The target is a DUF3223 domain-containing protein from Pseudomonadota.

Target sequence: MAKAQPIEIAGHEFARKADALAFMKVMLNRYRPGDIVSTVDGAFLVEALKRHPDATSKIGPGVRNFEVRSADYGTQCFWILRTDGSEERFSYKKCV

Starting antibody Fv, with each chain numbered sequentially: VH: DVKLVESGGGLVKLGGSLKLSCAASGFTSTLAFESWVRQTPEKRLELVATILVGGGLTYHPDTMKGRFTISRDNAKNTLYLQMSSLKSEDTALYYCARTHLASRLIYQYWGQGTTLTVSS VL: DVVMTQTPLSLPVSLGDPASISCRSSQSLLHSDGNNYLHWYLQKPGQSPKLLIYKVSNRASGVPDKFSGSGSGTDFTLKISRVEAEDQGVYFCSQSVTDDVTFGGGTKLEIK

Predicted structure:
Amino acid sequence: MAKAQPIEIAGHEFARKADALAFMKVMLNRYRPGDIVSTVDGAFLVEALKRHPDATSKIGPGVRNFEVRSADYGTQCFWILRTDGSEERFSYKKCV
Amino acid sequence: DVKLVESGGGLVKLGGSLKLSCAASGFTSTLAFESWVRQTPEKRLELVATILVGGGLTYHPDTMKGRFTISRDNAKNTLYLQMSSLKSEDTALYYCARTHLASRLIYQYWGQGTTLTVSS
Amino acid sequence: DVVMTQTPLSLPVSLGDPASISCRSSQSLLHSDGNNYLHWYLQKPGQSPKLLIYKVSNRASGVPDKFSGSGSGTDFTLKISRVEAEDQGVYFCSQSVTDDVTFGGGTKLEIK
């Protein structure tokens, strides 16, 4: 059960946390493992990532791109491609 | 008033390097894309590179990778294009273009361009 | 790359007559969000390109309603109901379905 809280990410207003989660789930599902996330969706994800509890370490020296990769149990998740060539996954669920 | 002003164009020999600049002023939001778009002598428009203002995300078409690098100094509000290994086909008028929001790659704002000529 | 093909390349038009410009893409411009990301720019003589229409049929700010766009998928049309001298220039279509923004070759509209 998600607590109802209005939030704004990258100019998008969501009445509830669940609405933001649904938006990002739809975004993720537009991709397949190995796909580079578009710069438009990436712009949203940069702003969402700033809300992550570990934002500083996840962003590191800066975000170059995002990629979608396979995850456990046939799922997929976003990965951060950093400006220094390093990479790390993150949970969009923790960005809300 | 919003304004984009390109500079740094000139005459460069084959294989040479050059860095273009685009000074942005009057924009209040950092949620936008800025791109270099060039117009060839045949008047064709081609994307060279894109960067998210304030965010560092970049895109380079495959034909531009390895030779051209987009960057931005957000403190100076200035977009750059570092070009190397220049070829005759790089001769063009280089525009700085900017979107209104980062939700669309739709260029609402354009500078007047700066000319690069690559001589044999 | 998504190849954008415009016809005609040259469009001489009598003052006051309608004009129509065709743009075809090598791939569908329909995004999974339901939008077709096809745009029109006008470059008047000696000027930079200027946004005319975005997402097929939406006029940019300050663009008169004599300009209209239509189409979907791979086939798009720009219409000008009554051509005036100030409409002269090169019209470009452009797609931004993905980051790899591409442009048509242009249509030069001139009053004959």
């Amino acid at each position: 059960m998600a607590k109802a809280q209005p939030i704004e990410i990258a100019g998008h207003e969501f009445a509830r946390k669940a609405d933001a989660l649904a938006f990002m789930k739809v975004m993720l599902n537009r991709y397949r493992p190995g796909d580079i996330v578009s710069t438009v969706d990436g712009a949203f994800l940069v702003e969402a990532l700033k809300r992550h509890p570990d934002a500083t370490s996840k962003i590191g020296p800066g975000v170059r791109n995002f990629e979608v990769r396979s995850a456990d149990y046939g799922t997929q998740c976003f990965w951060i491609l950093r400006t220094d060539g390093s990479e790390e996954r993150f949970s969009y669920k923790k960005c809300v | 008033d919003v304004k984009l002003v390109e500079s740094g164009g000139g005459l460069v020999k084959l294989g040479g390097s050059l860095k273009l600049s685009c000074a942005a002023s009057g924009f209040t939001s950092t949620l936008a894309f800025e791109s270099w778009v060039r117009q060839t002598p045949e008047k064709r428009l081609e994307l060279v590179a894109t960067i998210l203002v304030g965010g560092g995300l970049t895109y380079h078409p495959d034909t531009m990778k390895g030779r051209f690098t987009i960057s931005r100094d957000n403190a100076k509000n200035t977009l750059y294009l570092q070009m190397s290994s220049l070829k005759s086909e790089d001769t063009a008028l280089y525009y700085c273009a900017r979107t209104h929001l980062a939700s669309r790659l739709i260029y609402q704002y354009w500078g007047q361009g700066t000319t690069l000529t690559v001589s044999s | 790359d998504v190849v954008m093909t415009q016809t005609p390349l040259s469009l001489p038009v009598s003052l006051g007559d309608p004009a129509s410009i065709s743009c075809r893409s090598s791939q569908s411009l329909l995004h999974s969000d339901g939008n077709n990301y096809l745009h029109w720019y006008l470059q008047k003589p000696g000027q930079s390109p200027k946004l005319l229409i975005y997402k097929v049929s939406n006029r940019a700010s300050g663009v008169p309603d004599k300009f209209s766009g239509s189409g979907s998928g791979t086939d798009f049309t720009l219409k000008i109901s009554r051509v005036e001298a100030e409409d002269q220039g090169v019209y470009f279509c452009s797609q931004s379905v993905t980051d790899d923004v591409t442009f048509g070759g242009g249509t030069k509209l001139e009053i004959k």

None of these binders has been made or tested, and all structures and binding effects are predictions.

## Candidate 1: heavy-chain G56R and Y59L

With heavy-chain G56R and Y59L, predicted binding is sharply reduced. Both sites are in CDR-H2, where G56 grazes the target's V63 and R64, and Y59 grazes its T39. The variant has no reliable docking position, so its contacts are unknown. An arginine near target R64 could cause charge repulsion, but the substitutions can't be judged separately.

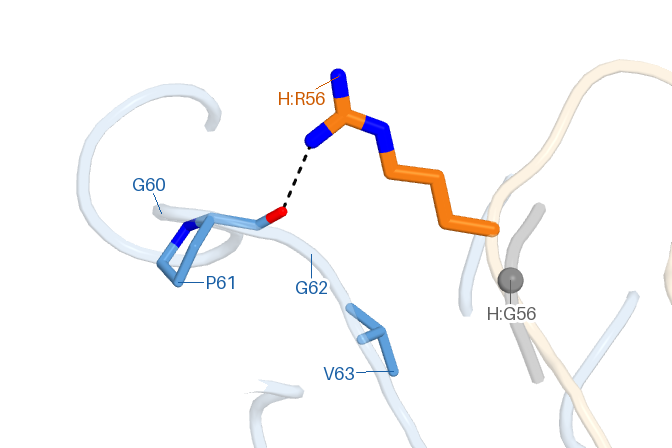
Heavy-chain G56R near target P61, G62 and V63, with the old side chain in gray, the new one in orange and target residues in blue. Only one of the repeated predictions is pictured each time, with dashes for its possible hydrogen bonds; the text follows the consensus of the predictions, so the two can differ.

## Candidate 2: heavy-chain L57W and light-chain D99E

Heavy-chain L57W plus light-chain D99E comes out far behind the starting design in the prediction. Heavy-chain L57 normally rests against target G42, V46, N65 and F66. Light-chain D99, in CDR-L3, lies against target S38 and T39 and hydrogen-bonds to T39, including its backbone. No dependable complex emerges. Tryptophan may be too bulky, and glutamate, despite keeping the charge, may overreach those hydrogen bonds.

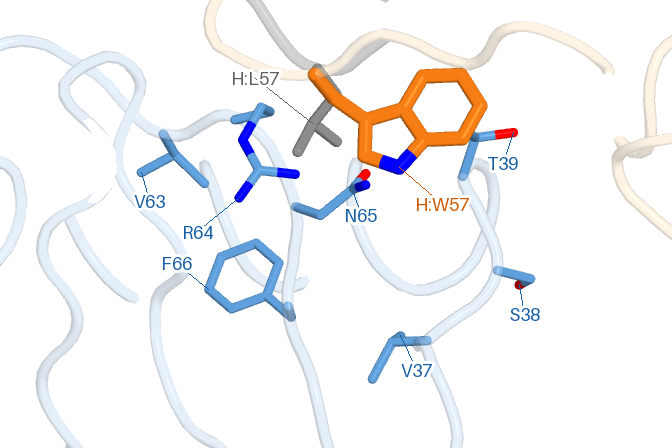
Heavy-chain L57W, laid onto the earlier design's pose, with target T39, V63, N65 and F66.

## Candidate 3: heavy-chain G55W and light-chain D99L

Combining heavy-chain G55W with light-chain D99L makes computed binding go down steeply. Heavy-chain G55 only skims target V63, and the variant's placement is too uncertain to read new contacts. Leucine can't supply the aspartate's side-chain hydrogen bonding to target T39, while tryptophan in place of glycine could crowd or reshape CDR-H2.

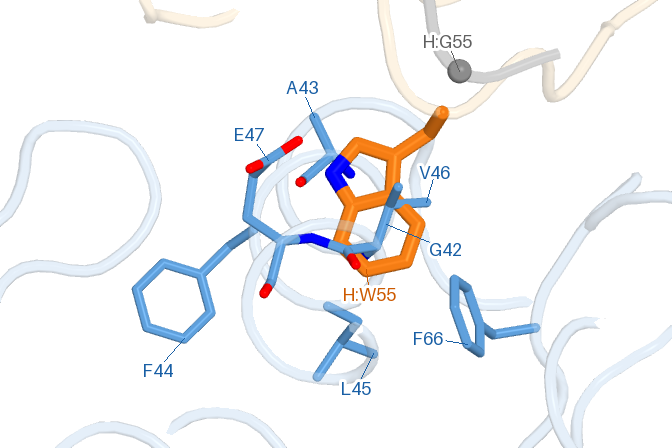
Heavy-chain G55W, superimposed on the earlier design's pose, with target A43, V46, E47 and F66.

## Candidate 4: heavy-chain L57Q and light-chain S32D

The candidate carrying heavy-chain L57Q and light-chain S32D is predicted to bind much more weakly. It too lacks a trustworthy binding mode. An aspartate looks reasonable in CDR-L1, where S32 brushes target R30. I suspect the polar glutamine, which replaces a leucine nestled against hydrophobic target V46 and F66, though this pair can't establish that.

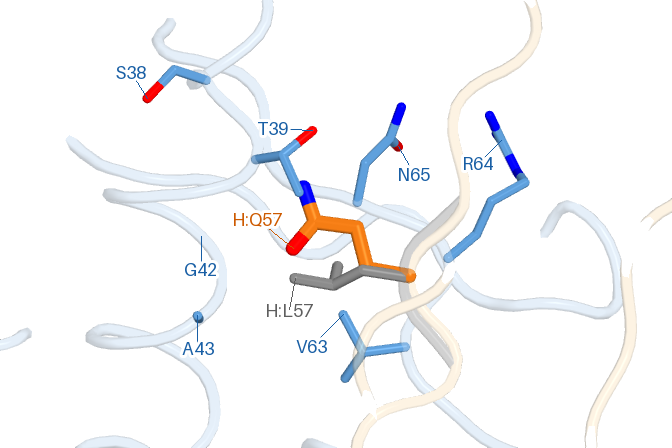
Heavy-chain L57Q with target T39, G42, A43 and N65.

## Candidate 5: heavy-chain L31I and light-chain H31Y

Predicted affinity falls with heavy-chain L31I and light-chain H31Y. The light-chain tyrosine keeps the histidine's contact with target R30 and adds hydrogen bonds to target R30 and D41. In CDR-H1, however, isoleucine loses the leucine's hold on target A10 and finds no lasting replacement. That loss may outweigh the new bonds. The starting design remains the best design so far.

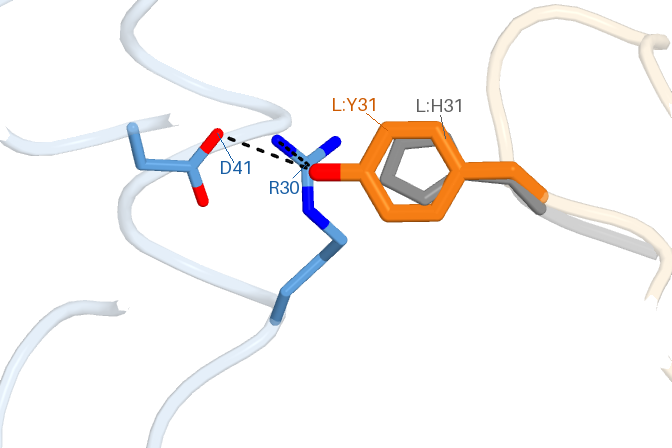
Light-chain H31Y with target R30 and D41, with the old binder laid onto the new pose.

## Candidate 6: heavy-chain A102G and L105D

Heavy-chain A102G and L105D together lower computed binding drastically. These CDR-H3 residues make only light contact, A102 with target V40 and A43, and L105 with target T39 and V40. The variant can't be placed with confidence. Glycine may loosen the loop, and aspartate would bring a charge to a largely nonpolar stretch of target helix.

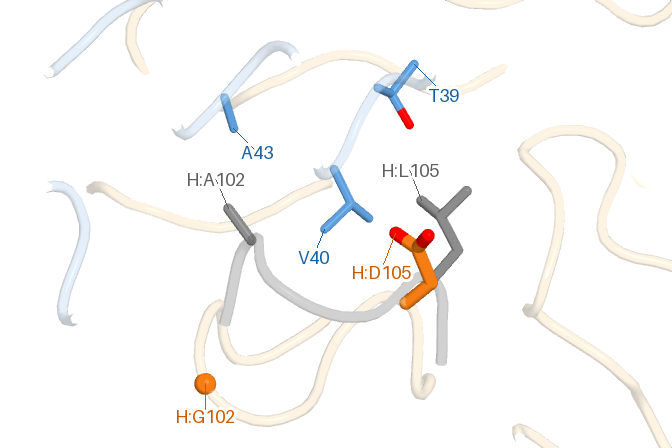
Heavy-chain L105D and A102G with target T39, V40 and A43.

## Candidate 7: heavy-chain G56N and S103T

With heavy-chain G56N and S103T, predicted affinity rises. Where the glycine only grazed target V63 and R64, asparagine reaches T83 in a target loop. In CDR-H3, threonine keeps the serine's faint contact with target V40 and also approaches target A10 and H12. Either modest enlargement may help fill the interface. Both are carried forward into the new best design so far.

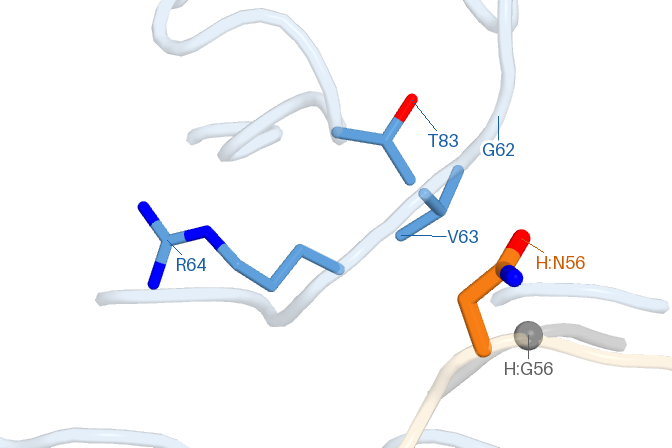
Heavy-chain G56N with target G62, V63, R64 and T83.

## Candidate 8: heavy-chain Y59L and T103L

Adding heavy-chain Y59L and T103L leaves the design behind candidate 7 in the prediction. L103 sits more firmly against target A10 and H12 than threonine does, and position 59 still just brushes target T39. Elsewhere, heavy-chain L57 trades target V46 for T39, heavy-chain L52 picks up V46, and light-chain S32 loses a hydrogen bond to target R30. These shifts may offset the local gain. Neither substitution is kept.

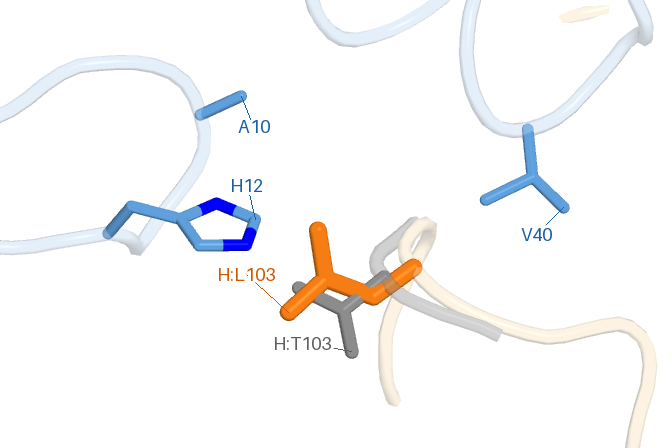
Heavy-chain T103L with target A10, H12 and V40.

## Candidate 9: heavy-chain L52Y and R104G

Predicted binding is improved by heavy-chain L52Y with R104G. In CDR-H2, L52 contacts only target A43, whereas tyrosine stretches along the helix over A43, V46 and E47 and hydrogen-bonds to E47. Its ring and hydroxyl seem well suited to this passage from nonpolar to charged surface.

In CDR-H3, glycine gives up most of the arginine's contact with target V40. Meanwhile, the heavy-chain G54 backbone gains a hydrogen bond to target K50, and heavy-chain L57 gains contact with target V63. Tyrosine is the likelier contributor, though it isn't tried alone. This pair joins the best design so far.

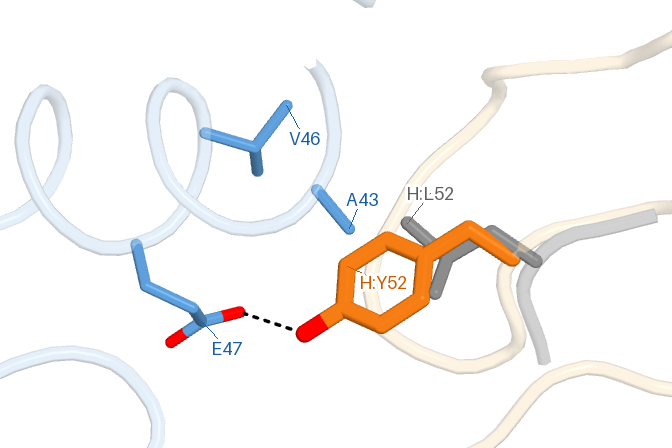
Heavy-chain L52Y with target A43, V46 and E47.

## Candidate 10: heavy-chain F33L and G54S

Heavy-chain F33L and G54S leave predicted binding essentially unchanged. In CDR-H1, F33 covers target T39, V40 and A43, but leucine retains only V40. S54 loses the backbone hydrogen bond to target K50, merely skimming it and E47, and heavy-chain L57 slips off target V63. The contacts don't explain why these losses cost so little. Candidate 9 stays in place.

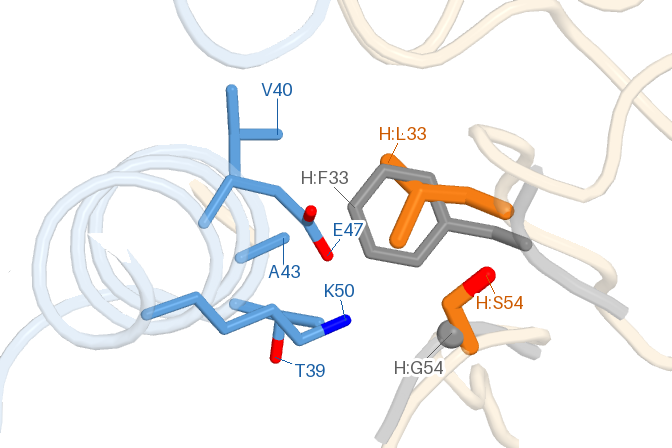
Heavy-chain F33L and G54S with target T39, V40, A43, E47 and K50.

## Candidate 11: heavy-chain L57I and L101R

With heavy-chain L57I and L101R, the design is predicted to bind more tightly. Isoleucine keeps target G42 and V46 while exchanging A43, V63 and N65 for T39 and F66. It stays hydrophobic and the same size, and its branching may fit better between the target's helix and strand. In CDR-H3, R101 makes no persistent contact where leucine met target A10 and A43, so contacts suggest no benefit there. Both substitutions enter the best design so far.

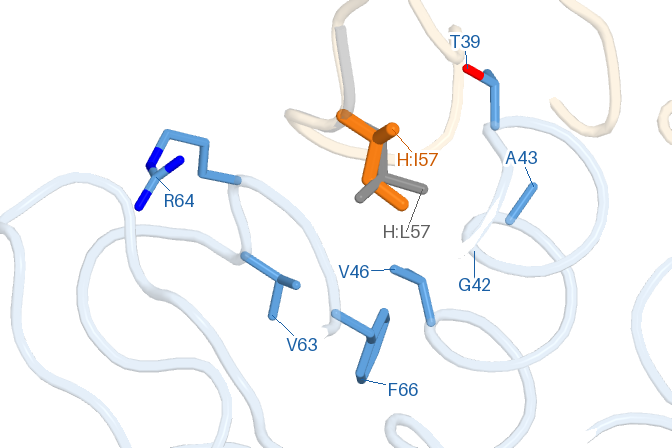
Heavy-chain L57I with target T39, G42, V46 and F66.

## Candidate 12: heavy-chain T50Q and light-chain S32H

Computed binding holds about level with heavy-chain T50Q and light-chain S32H. In CDR-H2, glutamine just reaches target T39, where threonine has no regular contact. Histidine turns the serine's glancing contact with target R30 into closer packing and a hydrogen bond. Such polar contacts may barely repay the cost of displacing water. Neither substitution is retained.

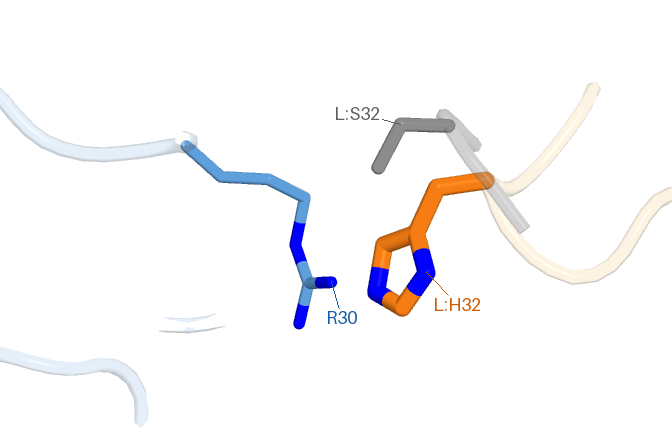
Light-chain S32H with target R30.

## Candidate 13: heavy-chain G54R and N56P

Heavy-chain G54R and N56P come out roughly even with candidate 11 in the prediction. R54 lies against target E47 and forms a salt bridge with it, but loses the backbone hydrogen bond to target K50 and brings a positive charge near that lysine. These effects may cancel. Proline contacts target V63 instead of T83. The best design so far doesn't change.

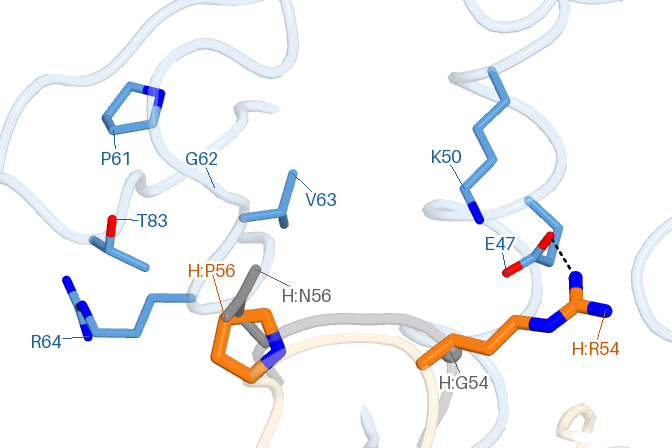
Heavy-chain N56P and G54R with target E47, K50, V63 and T83.

## Candidate 14: heavy-chain L105W and light-chain D99W

Introducing heavy-chain L105W and light-chain D99W makes predicted affinity fall a long way. Both tryptophans press against target T39, whereas heavy-chain L105 only grazed target V40. The light-chain aspartate's hydrogen bonds to T39 disappear, along with its contact with target S38. Bulk seems a poor replacement for those bonds, and crowding may add to the loss. The pair is dropped.

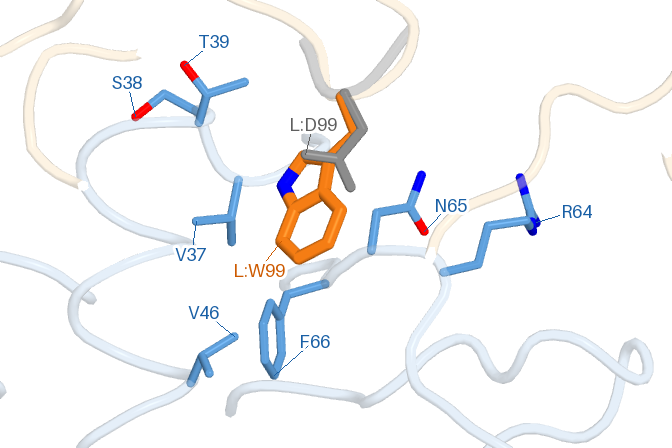
Light-chain D99W with target S38, T39 and F66, with the old binder overlaid on the new pose.

## Candidate 15: heavy-chain Y52D and G54N

Under heavy-chain Y52D and G54N, computed binding goes down sharply. D52 touches only target A43, losing the tyrosine's coverage of V46 and E47 and its hydrogen bond, and its charge may repel E47. N54 hydrogen-bonds to target E47 in place of the backbone bond to K50, and light-chain S32 settles against target R30. Since candidates 10 and 13 tolerate substitutions at heavy-chain 54, Y52D is the likelier cause.

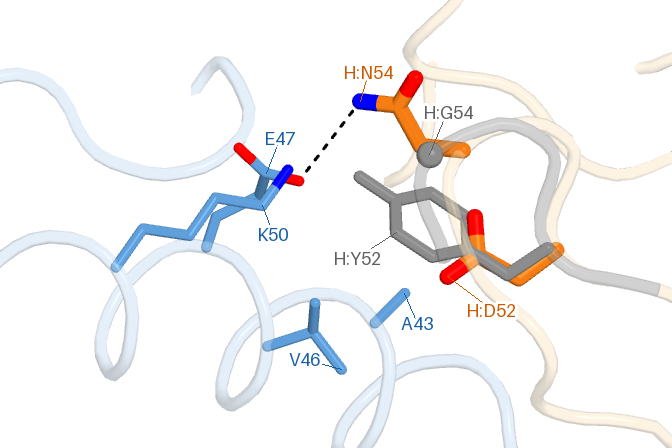
Heavy-chain Y52D and G54N with target A43, V46, E47 and K50.

## What the predictions favor

Candidate 11 is the best overall and is predicted to bind far more tightly than the start, with a confidently modelled interface. It carries heavy-chain L52Y, G56N, L57I, L101R, S103T and R104G.

Final sequence: VH: DVKLVESGGGLVKLGGSLKLSCAASGFTSTLAFESWVRQTPEKRLELVATIYVGGNITYHPDTMKGRFTISRDNAKNTLYLQMSSLKSEDTALYYCARTHRATGLIYQYWGQGTTLTVSS VL: DVVMTQTPLSLPVSLGDPASISCRSSQSLLHSDGNNYLHWYLQKPGQSPKLLIYKVSNRASGVPDKFSGSGSGTDFTLKISRVEAEDQGVYFCSQSVTDDVTFGGGTKLEIK

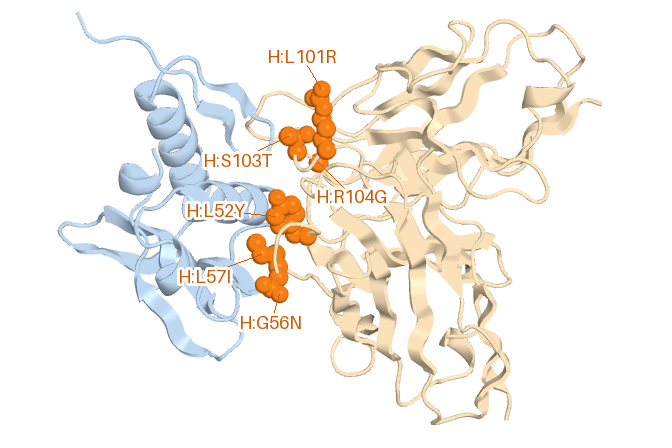
The whole final complex, with the target in pale blue, the binder in pale orange and side chains that differ from the start as orange spheres.

The predictions favor covering the target helix from T39 to K50, though paired substitutions make each preference an inference. Heavy-chain 52 suits tyrosine, which spans target A43 and V46 and hydrogen-bonds to E47. Heavy-chain 57 suits a medium-sized hydrophobic residue such as isoleucine against target G42, V46 and F66. Light-chain 99 is best left as aspartate, hydrogen-bonded to target T39, since every candidate replacing it falls far behind in the prediction.

Around these, the favored design has heavy-chain F33 over target T39, V40 and A43, heavy-chain L31 against A10 and E47, and light-chain H31 against R30. The modest polar side chains of heavy-chain N56 and T103 reach target T83 and H12. Heavy-chain 54 is more forgiving, and extra hydrogen bonds to target R30 bring no evident predicted gain.

The predictions argue against aspartate at heavy-chain 52, tryptophan or glutamine at 57, and aspartate or tryptophan at 105. Heavy-chain G55W, G56R and Y59L also deserve caution, as they appear only in candidates with reduced predicted binding.